User: The target is the copper-sensing transcriptional repressor CsoR from Bacillota: MSEKEALINRLRRIEGQIKGLQKMVEEEKYCSDILMQVSAVRSAVNNVGKLVLEEHLRKCIDLPQDEEERERAIKELTELIAKYSN

The starting minibinder is: PDVANMSPEDRADRKEWLGILVDFAKKLLAADQSDLAKGKGSEKKLRAHIAEVKKLIEKIEGKIAE

Predicted structure:
Amino acid sequence: MSEKEALINRLRRIEGQIKGLQKMVEEEKYCSDILMQVSAVRSAVNNVGKLVLEEHLRKCIDLPQDEEERERAIKELTELIAKYSN
Amino acid sequence: PDVANMSPEDRADRKEWLGILVDFAKKLLAADQSDLAKGKGSEKKLRAHIAEVKKLIEKIEGKIAE
Repeated sequence: MSEKEALINRLRRIEGQIKGLQKMVEEEKYCSDILMQVSAVRSAVNNVGKLVLEEHLRKCIDLPQDEEERERAIKELTELIAKYSN
Repeated sequence: PDVANMSPEDRADRKEWLGILVDFAKKLLAADQSDLAKGKGSEKKLRAHIAEVKKLIEKIEGKIAE
């Protein structure tokens, strides 16, 4: 299974979880049950983001074999630090 | 101010993502140190790159400690 297909499948699963949440709110399920599912959706979305970041970084490590590629890896890392430190 | 105003979940997520960045930086450092020890490539350029990556690691770890 390609990496793209795996990410899309995870997103489709998340879509189903969100639709299930909508139904739970409509059916007035218990607050604790709804919050448990909210927590699960939050975790699933965060995991997708981590996989995207990890794959991006892996490409930088697997590709750098000369000075230009090493400089590119530092630039990418510097930019990502700026994004996630603000 | 922004970290102090984050929810516990958002702060935990931030640490996880910064952790991914520090792990990557440490892998870069290890690869460069290995190349230097093997005499692969330019020693001057590798030592400069190692110094830059070490500075990035310190920066990320400081952000994690916030």

Where do they meet?

Advisor: The binder's two helices lie against a largely helical site. Its Trp17, Ile20, Leu21 and Phe24 cover a hydrophobic patch that includes target Leu53, Leu57, Leu77 and Ile81. Acidic binder residues pair with target Arg42, Lys50 and Arg70. All structures and binding effects here are computed, with nothing measured in an experiment.

User: What happens with phenylalanine in place of Arg14 and tyrosine in place of Glu16, in the binder's first helix?

Advisor: Computed binding goes down sharply. Arg14 only grazes the target, while Glu16 hydrogen-bonds to target Asn46 and forms a salt bridge with Lys50. The mutant has no reliable placement, and the two effects cannot be separated here.

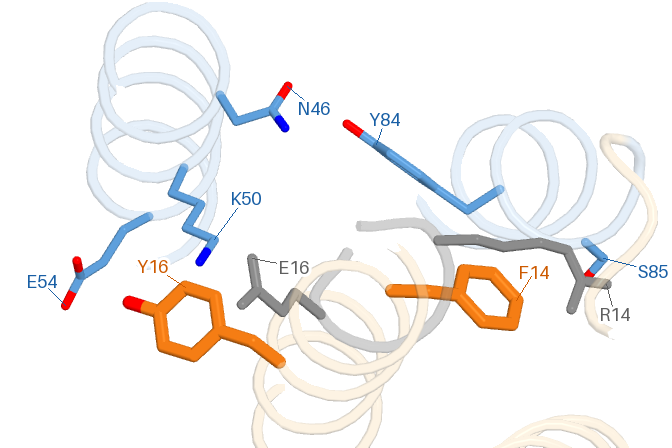
Phenylalanine in place of Arg14 and tyrosine in place of Glu16, near target Asn46, Lys50 and Tyr84, with old side chains gray, new ones orange and target residues blue. In every panel, a dashed line is a polar contact in that particular model; the text goes by what most predictions agree on, which may be fewer bonds.

User: And leucine in place of Ile20, with glutamate in place of Asp35?

Advisor: Computed binding drops. In the first helix, Ile20 touches target Lys50, Leu53 and Glu54, but leucine keeps only Glu54. Glu35 loses the salt bridge to target Arg70. Both changes conserve chemistry, so shape or reach may matter.

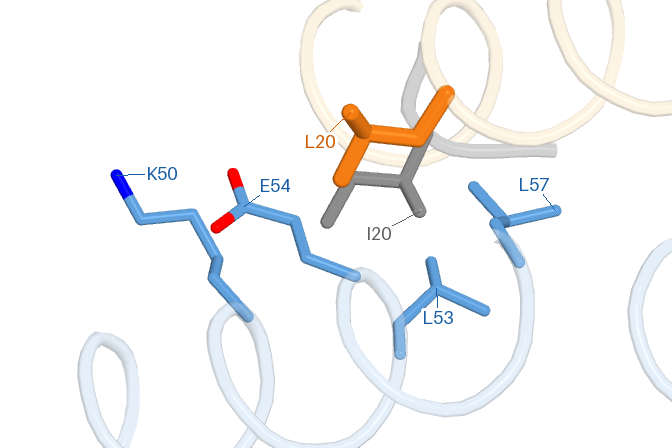
Leucine in place of Ile20, near target Lys50, Leu53 and Glu54.

User: What about arginine in place of Glu16 alone?

Advisor: Computed binding falls steeply. No dependable complex emerges, but a positive charge replacing the partner of target Lys50 plausibly turns attraction into repulsion.

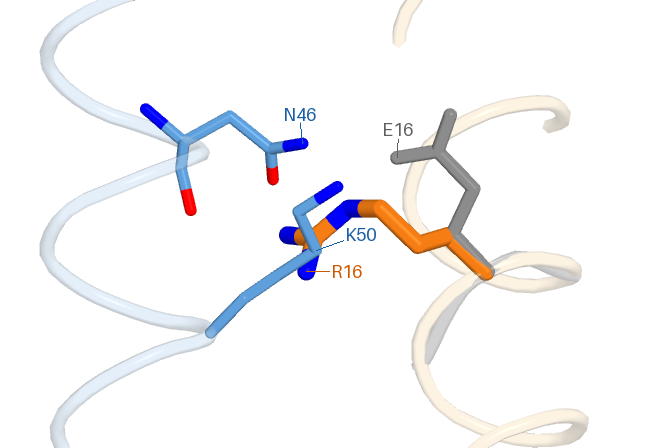
Arginine in place of Glu16, overlaid on the earlier pose, near target Asn46 and Lys50.

User: Methionine in place of Leu18, and arginine in place of Lys59?

Advisor: Computed binding holds about level. Leu18 brushes target Tyr84, whereas methionine meets Ser85. On the second helix, Arg59 trades contact with target Ile81 for hydrogen bonds to Ala82, Ser85 and Asn86. The binder shifts and loses salt bridges from Asp13 and Glu16, perhaps cancelling those gains.

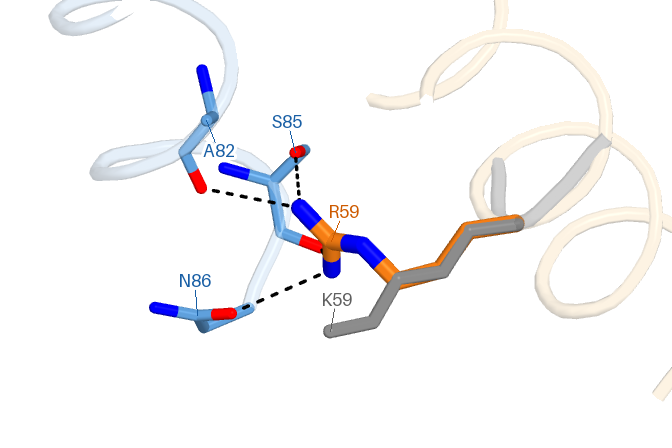
Arginine in place of Lys59, with the old binder overlaid on the new pose, near target Ala82, Ser85 and Asn86.

User: How does threonine in place of Trp17 do?

Advisor: It lowers computed binding. This first-helix tryptophan spans target Gly49, Lys50, Leu53 and Tyr84 and hydrogen-bonds to Asn46. Threonine is probably too small to cover that surface, though the mutant's position is uncertain.

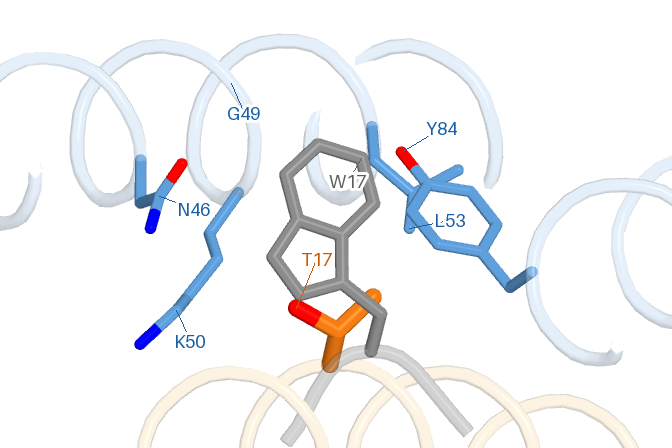
Threonine in place of Trp17, near target Asn46, Leu53 and Tyr84.

User: Histidine in place of Asp13?

Advisor: Computed binding is essentially unchanged. Histidine keeps the contact with target Asn46 but loses the salt bridge to Arg42. Binder Glu9, a turn away, forms one instead, which may compensate.

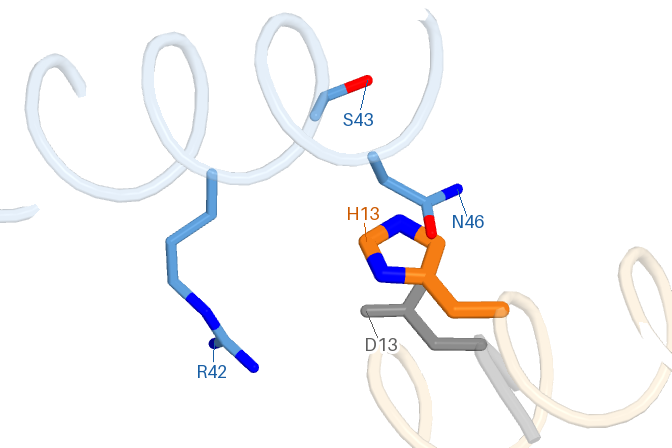
Histidine in place of Asp13, near target Arg42, Ser43 and Asn46.

User: Alanine in place of Ile60, in the second helix?

Advisor: There is little effect on computed binding. Alanine still reaches target Ile81, suggesting that isoleucine's extra bulk is dispensable.

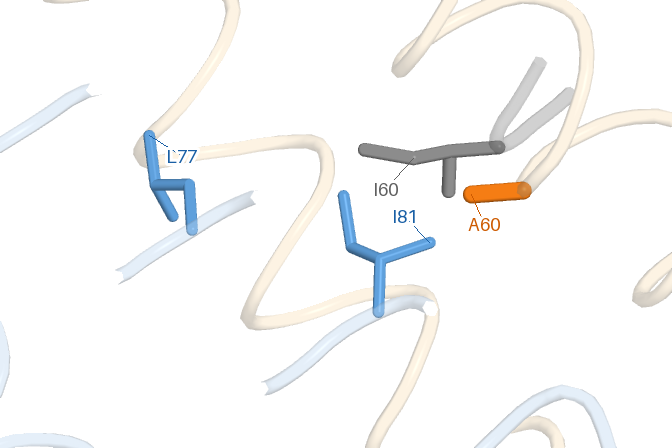
Alanine in place of Ile60, near target Leu77 and Ile81.

User: Valine in place of Trp17, with phenylalanine in place of Val53?

Advisor: Computed binding goes down. The mutant cannot be placed with confidence. Removing the broad tryptophan ring is again a plausible cause, but enlarging Val53, which meets target Ile74 from the second helix, could contribute.

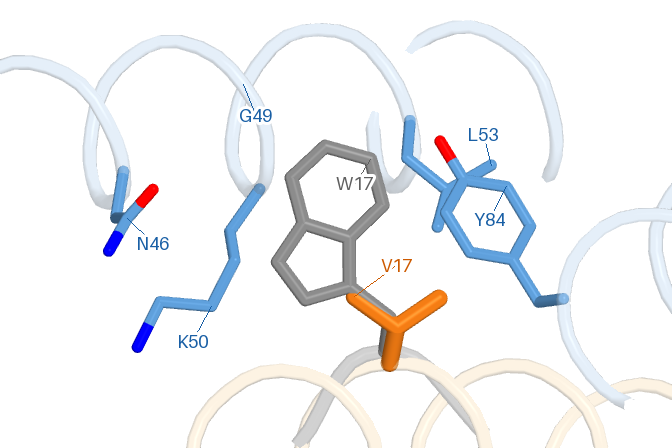
Valine in place of Trp17, near target Gly49, Leu53 and Tyr84.

User: Glutamate in place of His49?

Advisor: This reduces computed binding. His49, on the second helix, rests against target Arg70 and Ile74. A carboxylate may suit the isoleucine poorly despite the nearby arginine, but there is no trustworthy structure to confirm that.

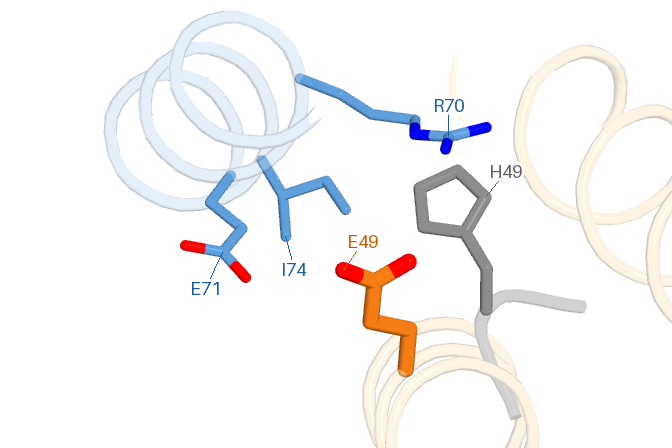
Glutamate in place of His49, near target Arg70, Glu71 and Ile74.

User: Methionine in place of Leu28?

Advisor: Computed binding stays much the same. Leu28, on the first helix, sits against target Ala73, while methionine only skims Ala73 and Ile74. Binder Leu56 gains contact with target Ile74, possibly offsetting the looser fit.

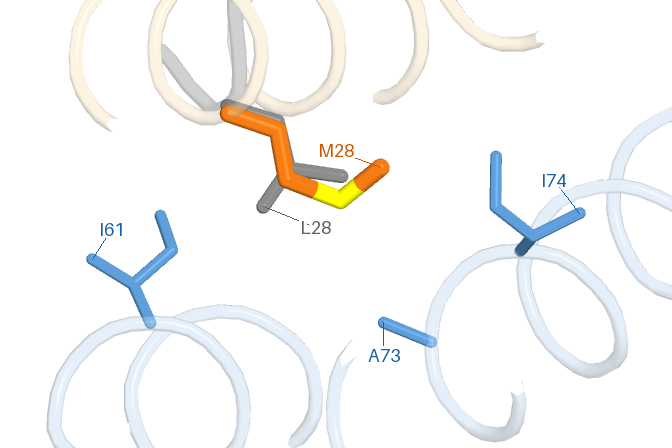
Methionine in place of Leu28, near target Ile61, Ala73 and Ile74.

User: Phenylalanine in place of both Leu18 and Leu21?

Advisor: Computed binding declines. Leu18 is peripheral, but Leu21 nestles among target Leu53, Leu77, Leu80 and Ile81, where a rigid ring might not fit. With paired changes and an unresolved pose, that is tentative.

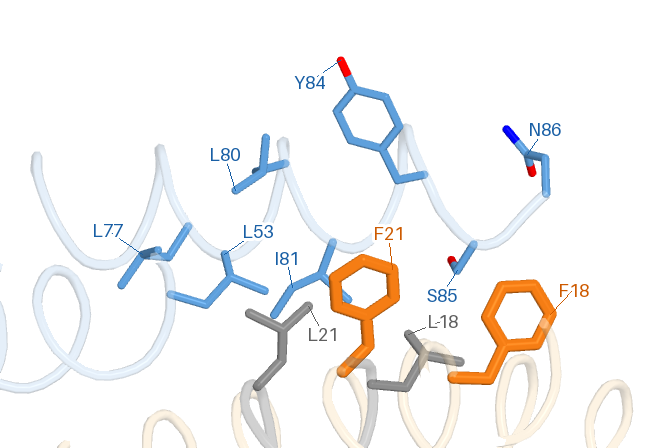
Phenylalanine in place of Leu18 and Leu21, near target Leu53, Leu77, Ile81 and Tyr84.

User: Histidine in place of Lys27, and tyrosine in place of Leu46?

Advisor: Computed binding hardly moves, so the starting design remains the current lead. Position 27 switches from target Ile61 to Leu57, and position 46 leaves target Arg70 to graze Glu67. As the binder shifts, Trp17 gains a hydrogen bond to the backbone of target Tyr84, while bonds to Arg42 and Asn46 are lost.

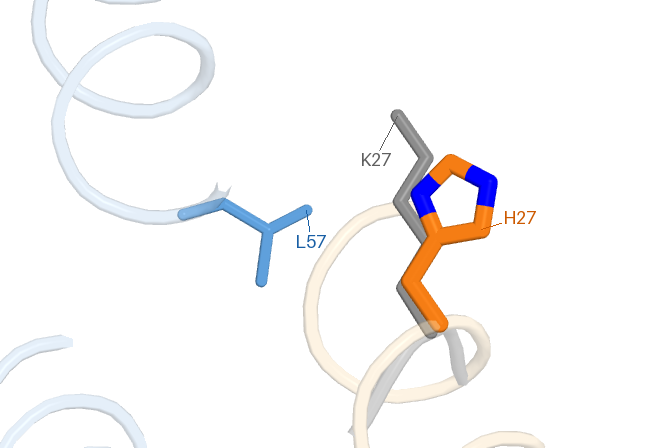
Histidine in place of Lys27, with the old binder overlaid on the new pose, near target Leu57.

User: Phenylalanine in place of Leu46 alone?

Advisor: Computed binding goes up, making this mutant the current lead. Leu46 touches target Arg70 from the second helix, yet phenylalanine has no stable target contact. The binder repositions: Trp17 and Glu16 give up hydrogen bonds to target Asn46 for the Tyr84 backbone and Ser43 respectively, and binder Glu16 loses its salt bridge. The benefit may be indirect, as these contacts do not clearly explain it.

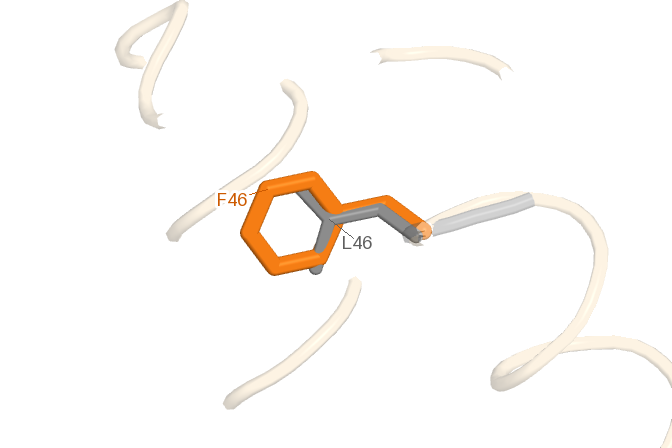
Phenylalanine in place of Leu46, with the old binder overlaid on the new pose.

User: On that lead, leucine in place of Asp35?

Advisor: Computed binding rises, and the change is kept. The salt bridge to target Arg70 gives way to packing, plausibly along arginine's hydrocarbon stem. Binder Leu28 also gains contact with target Ile74, and binder Glu52 pairs with target Lys75.

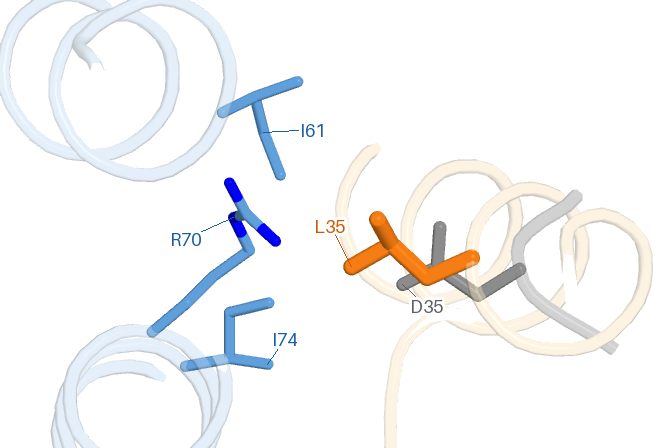
Leucine in place of Asp35, near target Ile61, Arg70 and Ile74.

User: Adding phenylalanine in place of Asp13 and tyrosine in place of Phe24?

Advisor: Together they raise computed binding, and both join the current lead. Asp13 contacts target Arg42 and Asn46, whereas phenylalanine lies against Asn46 and Lys50. Phe24 meets target Leu53, Glu54, Leu57, Leu77 and Ile81, while tyrosine covers Leu57, Arg58 and Ile61, a partly polar surface that may suit its hydroxyl. Binder Glu16 regains its salt bridge to target Lys50. Neither change can be credited alone.

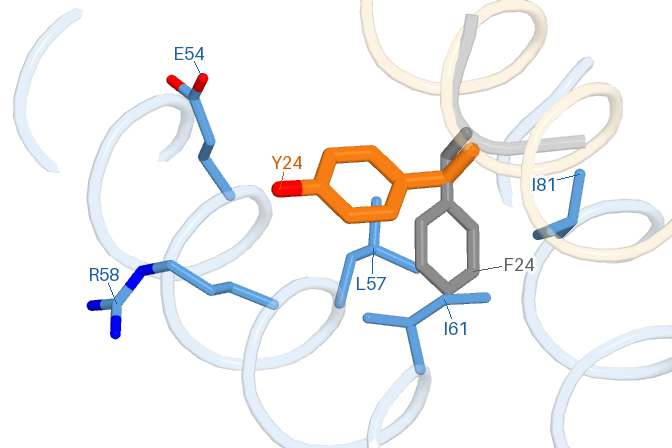
Tyrosine in place of Phe24, with the old binder overlaid on the new pose, near target Leu57, Arg58 and Ile61.

User: Tyrosine in place of both Trp17 and Glu52?

Advisor: Computed binding goes down a long way. Tyr17 hydrogen-bonds to target Asn46 but lacks tryptophan's contact with Leu53 and its bond to the Tyr84 backbone. Glu52 touches target Thr78, while tyrosine hydrogen-bonds to it and reaches Ile74. The pose also shifts. The smaller ring at 17 may be costly, though its effect is not isolated.

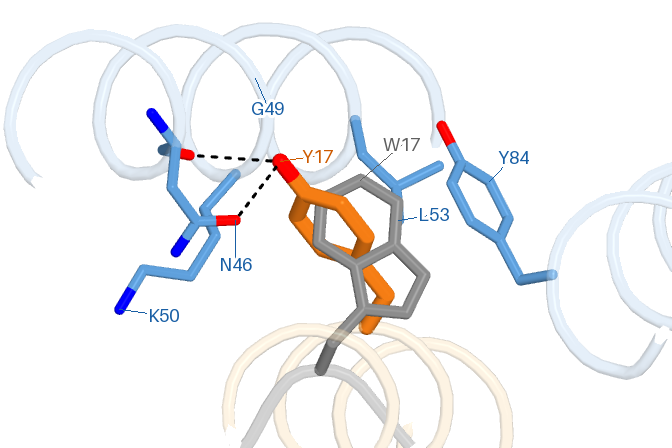
Tyrosine in place of Trp17, near target Asn46, Leu53 and Tyr84.

User: Which design comes out best?

Advisor: The current lead, carrying Phe13, Tyr24, Leu35 and Phe46, has a confidently predicted interface and computed binding far above the start: PDVANMSPEDRAFRKEWLGILVDYAKKLLAADQSLLAKGKGSEKKFRAHIAEVKKLIEKIEGKIAE

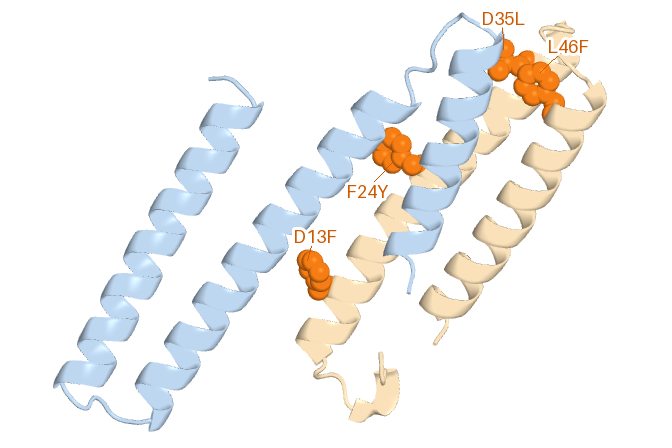
The final complex, with the target pale blue, the binder pale orange and side chains that differ from the start as orange spheres.

User: What does this target want from a binder?

Advisor: The predictions favor a broad hydrophobic face on the first helix. Trp17 covers target Gly49, Leu53 and Tyr84, Ile20 meets target Lys50 and Glu54, and Leu21 sits against target Leu53 and Ile81. Phe13 and Tyr24 are favored as a pair, along with Glu16 opposite target Lys50 and Leu35 against target Arg70.

On the second helix, they favor His49 beside target Ile74 and phenylalanine at 46, although that ring makes no steady contact. Binder positions 28 and 60 tolerate methionine and alanine respectively in the starting design.

They argue against a positive charge at 16, smaller side chains at 17, glutamate at 49, and phenylalanines at 18 and 21 together. Extra hydrogen bonds do not guarantee higher computed binding when existing contacts are lost.